The target is a bacterial HTH hxlR-type domain-containing protein, possibly just one domain of it: MKDFFFVCPVETTLNLIGNKWKFLIIRDLLQGTKRFGELKKSIGASKNQSISQNVLTQNLRELEEAKLITRKVYAEVPPRVEYSLTPLGFTLQSVLTSLESWGRSYQNL

The starting binder is a nanobody, numbered sequentially along its chain: QVQLVESGGGLVQAGGSLRLSCAASGSISSIAVMGWYRQAPGKERELVAAINIRDGSTYYADSVKGRFTISRDNAKNTVYLQMNSLKPEDTAVYYCAAIPRGILNTYWGQGTQVTVSS

The two are predicted to dock like this:
């Protein structure tokens, strides 16, 4: 008999995007397609700390495995690598908007 | 700013088909993804299918894979949901959604009722 373990839907979301780097990557890709260096720069600048190349690479890989982003390599000289949200990844916009709204309300207490 | 008009809902017997349409108008150049959600009585709204307007890539919920097809007609700014092999559990209000780039609110249609009788 196949066991069905129903993970709480909130926990599913947190497992997918529940660290700040994934959250920031999704935020920035909601603006449009980005190259690795563009992501590294935009994420790092807002925190006064740079995300390491290894940490960014790992988070991008995990998001790709979750089918939330795609990685495309264009045959140019030099090669161009781009990251974009999938249609599923774009639907996380409402999640990010809700988190922002609640957080702003909390800050105003 | 973006208006979404849904059509094509109705009553259909199990095993039947319906085609939903969602026409977008207004400030549509910023829309990156359009899709369909559904909400059955007493249940939460769930994503059914979505399509990237520019590159045509799609997403389908597992419950509808192989039965539903999302498509687009960019000339008419319209997306379609072809629903085949309908089951009573597909009964819901179906909502069109349009997701703009950036941290902005998703636009929603008014919803169209789909009822699948046994």
């Amino acid at each position: 008999m196949k066991d069905f373990f129903f993970v709480c839907p909130v926990e599913t979301t947190l497992n997918l995007i529940g660290n700040k780097w994934k959250f920031l990557i999704i935020r920035d890709l909601l603006q449009g397609t980005k190259r690795f260096g563009e992501l590294k720069k935009s994420i790092g600048a807002s925190k006064n700390q740079s995300i390491s190349q290894n940490v960014l690479t790992q988070n991008l890989r995990e998001l790709e495995e979750a089918k939330l982003i795609t990685r495309k390599v264009y045959a140019e000289v030099p090669p161009r690598v781009e990251y974009s949200l999938t249609p599923l990844g774009f639907t996380l916009q409402s999640v990010l908007t809700s988190l922002e709204s609640w957080g702003r309300s909390y800050q105003n207490l | 700013q973006v208006q979404l008009v849904e059509s094509g809902g109705g009553l259909v017997q199990a095993g039947g088909s319906l085609r939903l349409s969602c026409a977008a108008s207004g400030s549509i150049s910023s829309i990156a993804v359009m899709g369909w959600y559904r909400q059955a009585p007493g249940k939460e709204r769930e994503l059914v299918a979505a399509i990237n307007i520019r590159d045509g890539s799609t997403y389908y919920a597992d419950s509808v894979k192989g039965r539903f097809t999302i498509s687009r007609d960019n000339a008419k700014n319209t997306v379609y949901l072809q629903m085949n092999s309908l089951k009573p559990e597909d009964t819901a209000v179906y909502y069109c959604a349009a997701i703009p780039r950036g941290i902005l609110n998703t636009y929603w249609g008014q919803g169209t009722q789909v009822t699948v009788s046994s």

The site is mostly helical. The binder's CDR1 residues A32 and V33 rest on target F90, while S57 and Y59 of CDR2 meet target P87 and L88. CDR3 runs past target Q93 and reaches R27, L30 and L96. Nothing here is measured in a lab: every structure and outcome is computed. Each mutant is compared with the template, the best design so far.

Under L104→G, predicted binding to the target is better. The CDR3 leucine only grazes target Q93 and T97, whereas glycine makes a backbone hydrogen bond to T97. Binder I103 also settles against T97, though binder T106 loses its hydrogen bond to target Q93. Glycine's flexibility probably lets the loop fit the helix more closely. This mutant becomes the template.

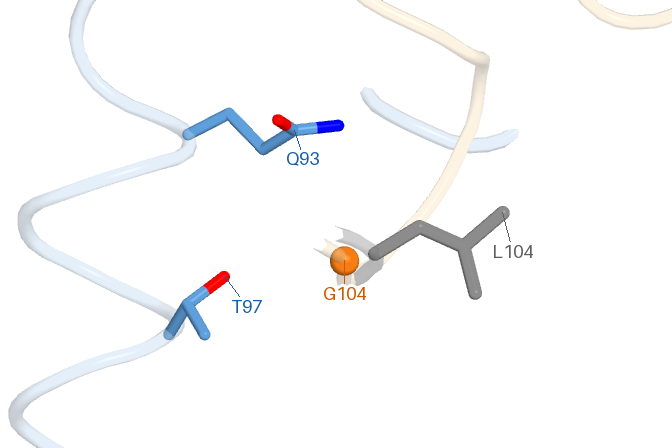
L104→G beside target Q93 and T97, with the old side chain gray, the new one orange and target residues blue. Only one of the repeated predictions is pictured each time, with dashes for its possible hydrogen bonds; the text goes by what most predictions agree on, which may be fewer bonds.

For G102→K, computed binding is lower. This CDR3 glycine hydrogen bonds through its backbone to target Q93 and to the backbone of target L30. Lysine keeps the Q93 bond but gives up L30, and another backbone bond to Q93 passes from binder P100 to G104. A side chain here seems to displace the loop, so glycine stays.

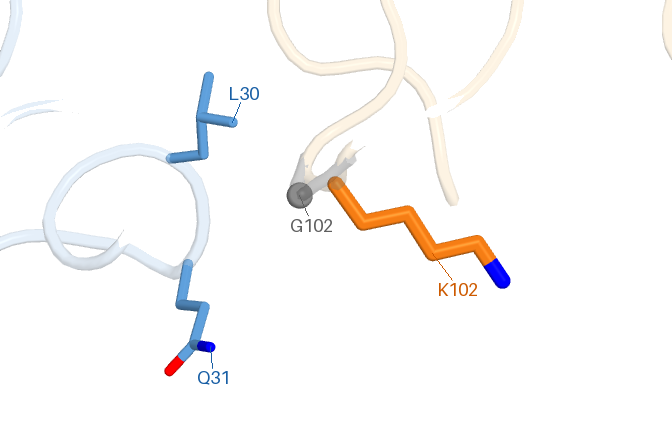
G102→K with target L30 and Q31.

Here's my read on I99→Y: probably a predicted gain in affinity. Both residues, in CDR3, lie against target F90, T91 and Q93. The partners are the same, but a broad aromatic ring may cover them more fully than a branched aliphatic chain. Y99 joins the template.

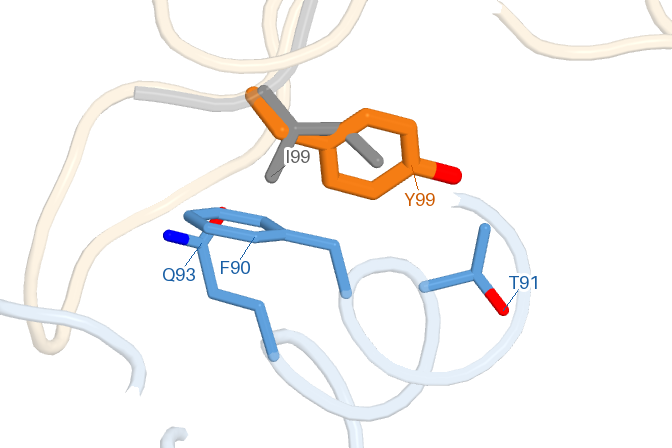
I99→Y with target F90, T91 and Q93.

If we introduce Y99→I + I103→S, we expect looser binding. The first change undoes the previous gain. The second replaces a CDR3 side chain nestled against target R27, L96 and T97 with a small polar one that merely brushes Q31 and Q93. Losing that packing plausibly hurts too, but serine's share is not isolated. Neither change is kept.

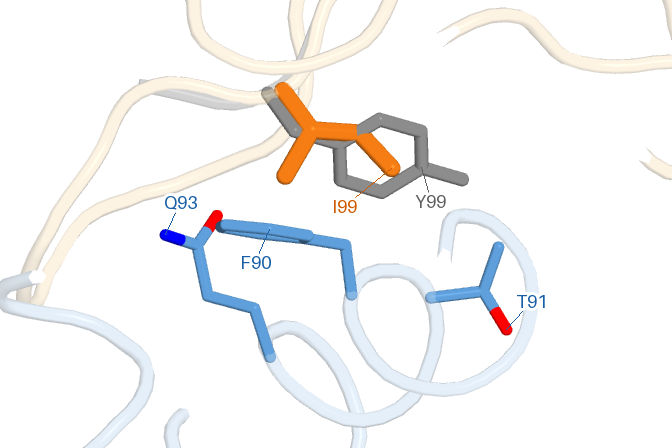
Y99→I with target F90, T91 and Q93.

Under G102→Q, modelled binding is worse. As with lysine, the bond to the target's L30 backbone disappears, and binder G104 replaces P100 in bonding to target Q93. Glutamine is neutral, so charge is unlikely to be the shared problem. The template keeps its glycine.

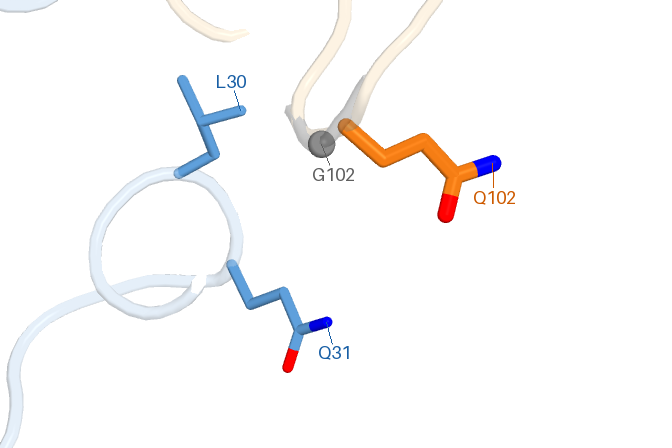
G102→Q with target L30 and Q31.

For Y59→K + Y99→G, predicted binding is far lower. In the template, these tyrosines cover target L88 and the F90, T91 and Q93 patch, respectively. The mutant cannot be placed reliably on the target, so its contacts are unknown. Removing both rings probably strips away much of the packing, though we cannot divide the blame. The pair is dropped.

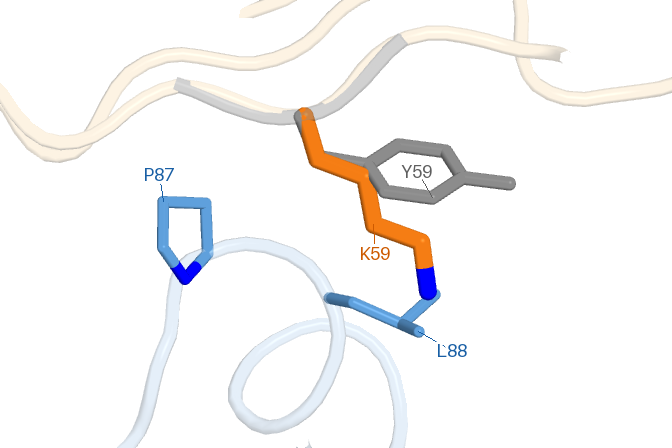
Y59→K with target P87 and L88, the mutant laid onto the earlier design's pose.

My read on Y59→N + T106→V is a probable loss in predicted affinity. Asparagine still contacts target L88, hydrogen bonds to its backbone and reaches P87. Binder V33 and A50 also meet target P87, while binder S57 leaves it. Position 106 in CDR3 only skims target Q93 and S94 either way. The new bond may not repay the loss of a ring, but the changes come together, and both are discarded.

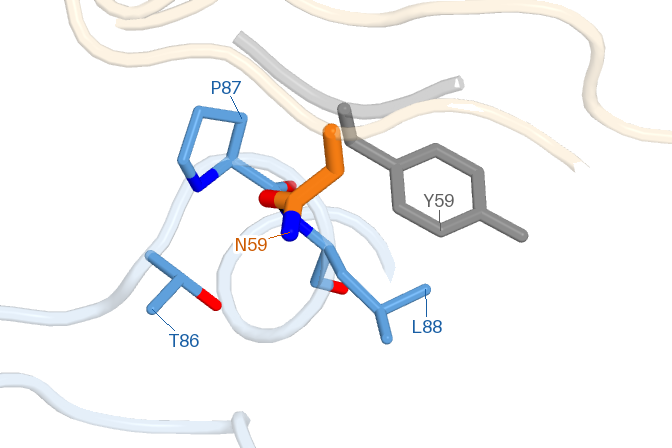
Y59→N with target T86, P87 and L88.

If we introduce V33→L, the model shows steady binding. In this template the CDR1 valine rests on target F90. Leucine extends to P87 as well, and binder P100 gains packing against target Q93. A slightly larger aliphatic group appears to fit without adding anything useful, so valine remains.

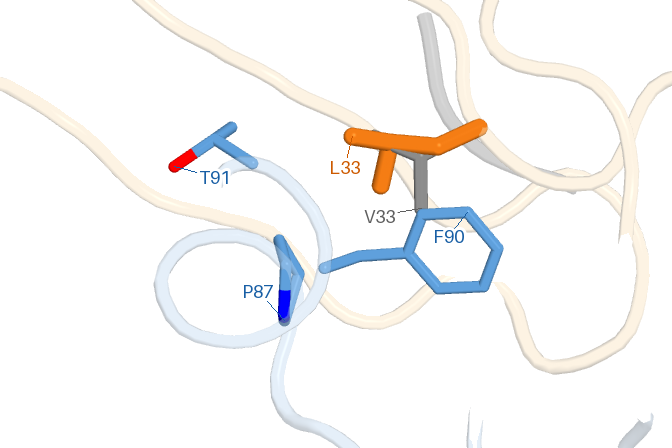
V33→L with target P87, F90 and T91.

Under R101→F, binding is predicted to be worse. Arginine and phenylalanine at this CDR3 position both make only glancing contact with target L30, Q31, F90 and Q93. The contacts do not explain the loss, and arginine is retained.

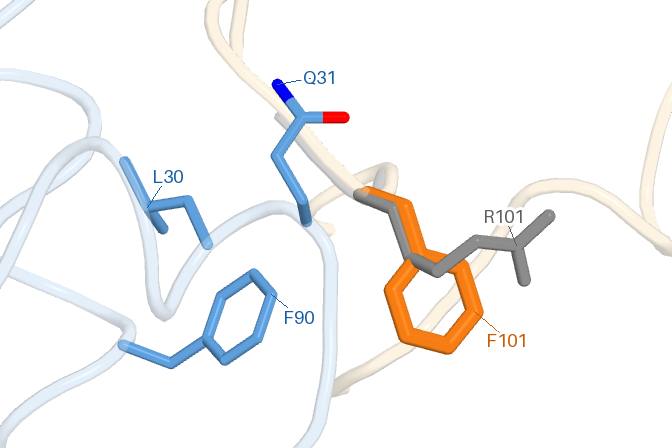
R101→F with target L30, Q31 and F90.

For G102→K, now on the template carrying Y99, computed binding is lower. The bond to target L30 is lost again, as is the one from binder P100 to target Q93. Binder G104 bonds to Q93 and I103 reaches target E100, but these apparently do not compensate. The template is unchanged.

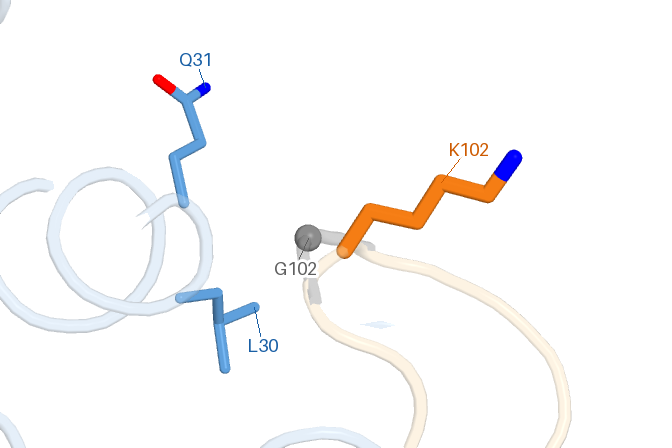
G102→K beside target L30 and Q31.

My reading of G102→Y is that predicted affinity probably falls. Binder I103 gains packing against target L30 and E100, and binder P100 now leans on target Q93 instead of hydrogen bonding to it. The backbone bond from position 102 to L30 is gone too. Extra packing seems a poor substitute for these bonds, and tyrosine is not kept.

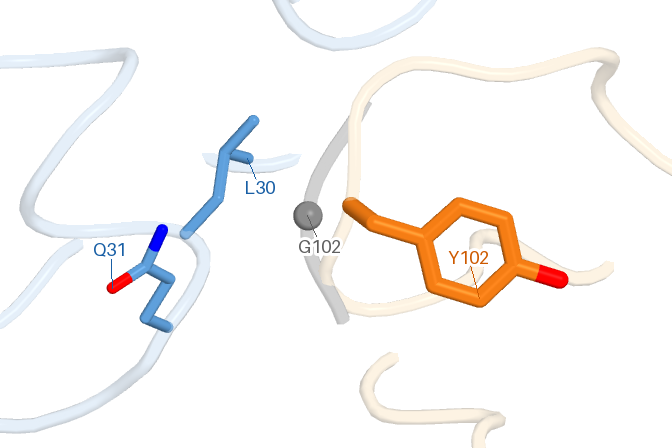
G102→Y with target L30 and Q31.

If we introduce Y99→H, the prediction is looser binding. Histidine holds on to target F90 and T91 but no longer packs against Q93, although binder framework residue L47 picks up T91. Its smaller, more polar ring probably covers this patch less well. Y99 stays.

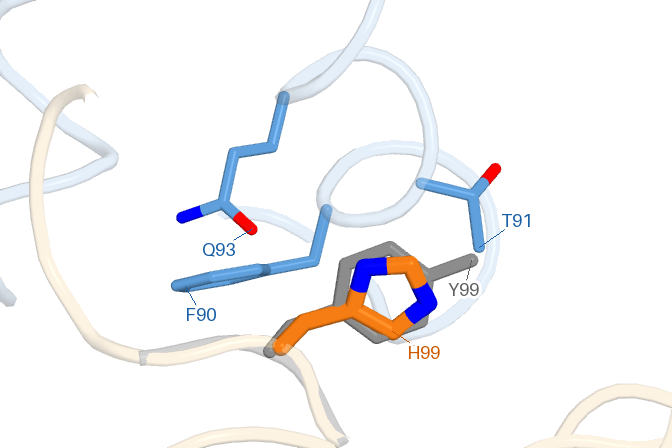
Y99→H with target F90, T91 and Q93.

Under S57→D + Y59→F, modelled binding is better. Both CDR2 positions keep their partners, target P87 and L88 respectively, and binder V33 gains contact with P87. Phenylalanine preserves the ring without the hydroxyl, which may suit a leucine neighbor, while aspartate adds negative charge. The contacts do not reveal which change matters. Both enter the template.

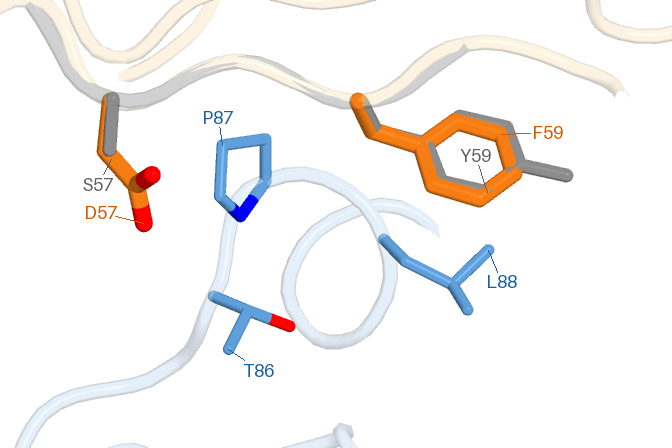
S57→D + Y59→F with target T86, P87 and L88.

For I103→L, predicted binding holds steady. Leucine keeps target R27 and L96 while exchanging T97 for E100. The isomers offer similar hydrophobic bulk, which seems to matter more here than where the chain branches. Isoleucine remains.

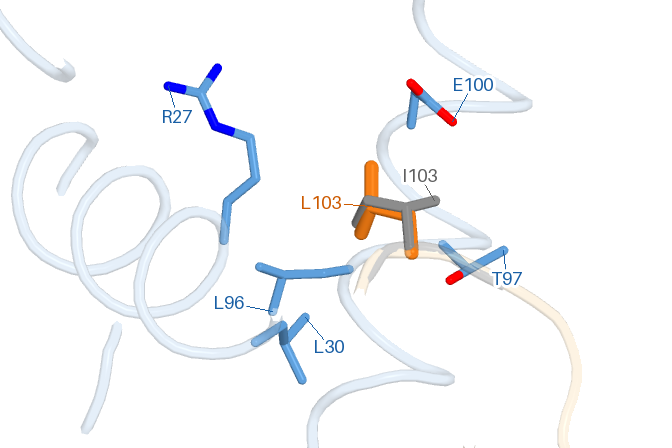
I103→L with target R27, L30, L96, T97 and E100.

Here's my read on G102→Y in the template with D57 and F59: probably a large loss in predicted affinity. Once more, the backbone bonds from position 102 to target L30 and from binder P100 to target Q93 vanish, although binder G104 bonds to Q93. This time a salt bridge between binder D55, in CDR2, and target K72 also breaks, suggesting that the disturbance spreads beyond CDR3. Glycine stays.

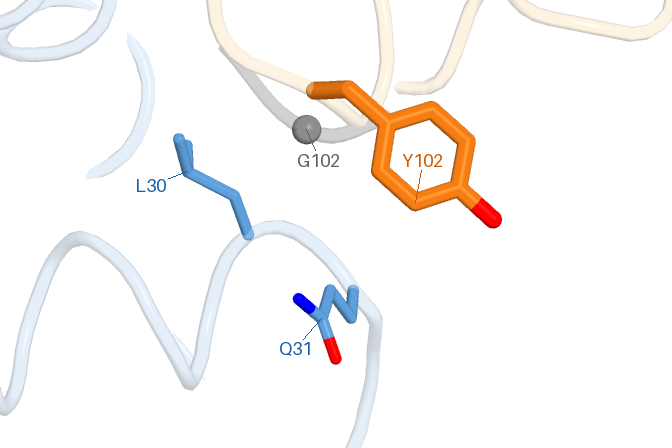
G102→Y beside target L30 and Q31.

If we introduce N52→D + I103→L, we expect steady binding. Leucine again trades target T97 for E100. In CDR2, asparagine only grazes target P87, and aspartate does little more, brushing L85 and P87. Since I103→L alone is about neutral, the added charge appears to matter little. Neither change is carried forward.

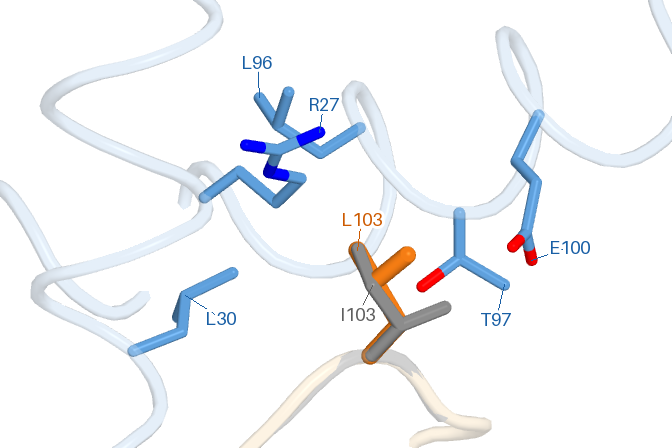
I103→L beside target R27, L30, L96, T97 and E100.

Under V33→F, computed binding is far worse. Phenylalanine keeps valine's contacts with target P87 and F90 and adds T86, while binder F59 gains P87. More contact need not mean a better fit. Since leucine was tolerated, a rigid ring may simply be too bulky here, although the contacts alone do not show this. Valine is retained.

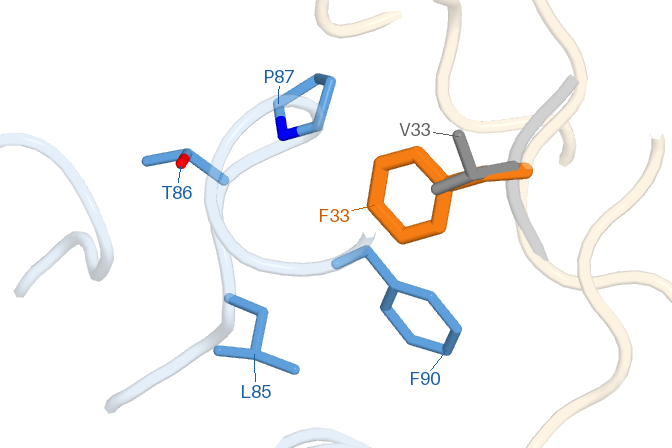
V33→F with target L85, T86, P87 and F90.

For R101→W, predicted binding is about the same. Tryptophan lies against target Q31, G32 and F90, where arginine makes only light contact. That packing may offset whatever is lost with arginine, which would fit the poorer result for phenylalanine, a ring that gains no such packing. The template stays as it is.

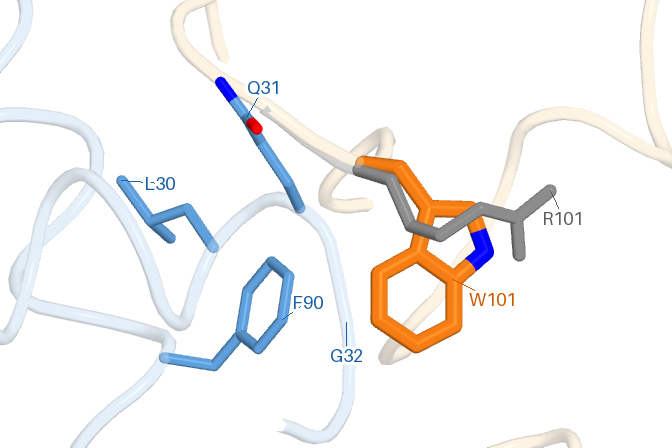
R101→W with target L30, Q31, G32 and F90.

The best design overall carries S57→D + Y59→F + I99→Y + L104→G. It has a confidently modelled interface and is predicted to bind far better than the starting nanobody: QVQLVESGGGLVQAGGSLRLSCAASGSISSIAVMGWYRQAPGKERELVAAINIRDGDTFYADSVKGRFTISRDNAKNTVYLQMNSLKPEDTAVYYCAAYPRGIGNTYWGQGTQVTVSS

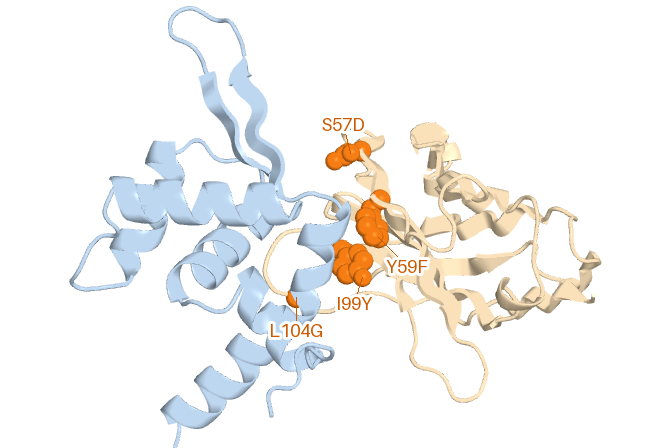
The whole final complex, with the target pale blue, the binder pale orange and side chains that differ from the start as orange spheres.

What the predictions favor against this target is a CDR3 whose backbone can approach closely. Glycine at binder position 102 supports hydrogen bonds to target L30 and Q93, and glycine at 104 bonds to target T97. Nearby, binder position 99 does best with tyrosine across target F90, T91 and Q93, and position 103 accepts isoleucine or leucine against target R27 and L96.

Around target P87, L88 and F90, the predictions favor valine or leucine at binder position 33, and D57 paired with F59. Binder D55 supplies a salt bridge to target K72, though it is never varied. Avoid lysine, glutamine, tyrosine and probably any bulky side chain at binder position 102, smaller residues at 99, and phenylalanine at 33 or 101. Be wary of polar replacements at 59 and 103, which fare worse but are tried only alongside other changes.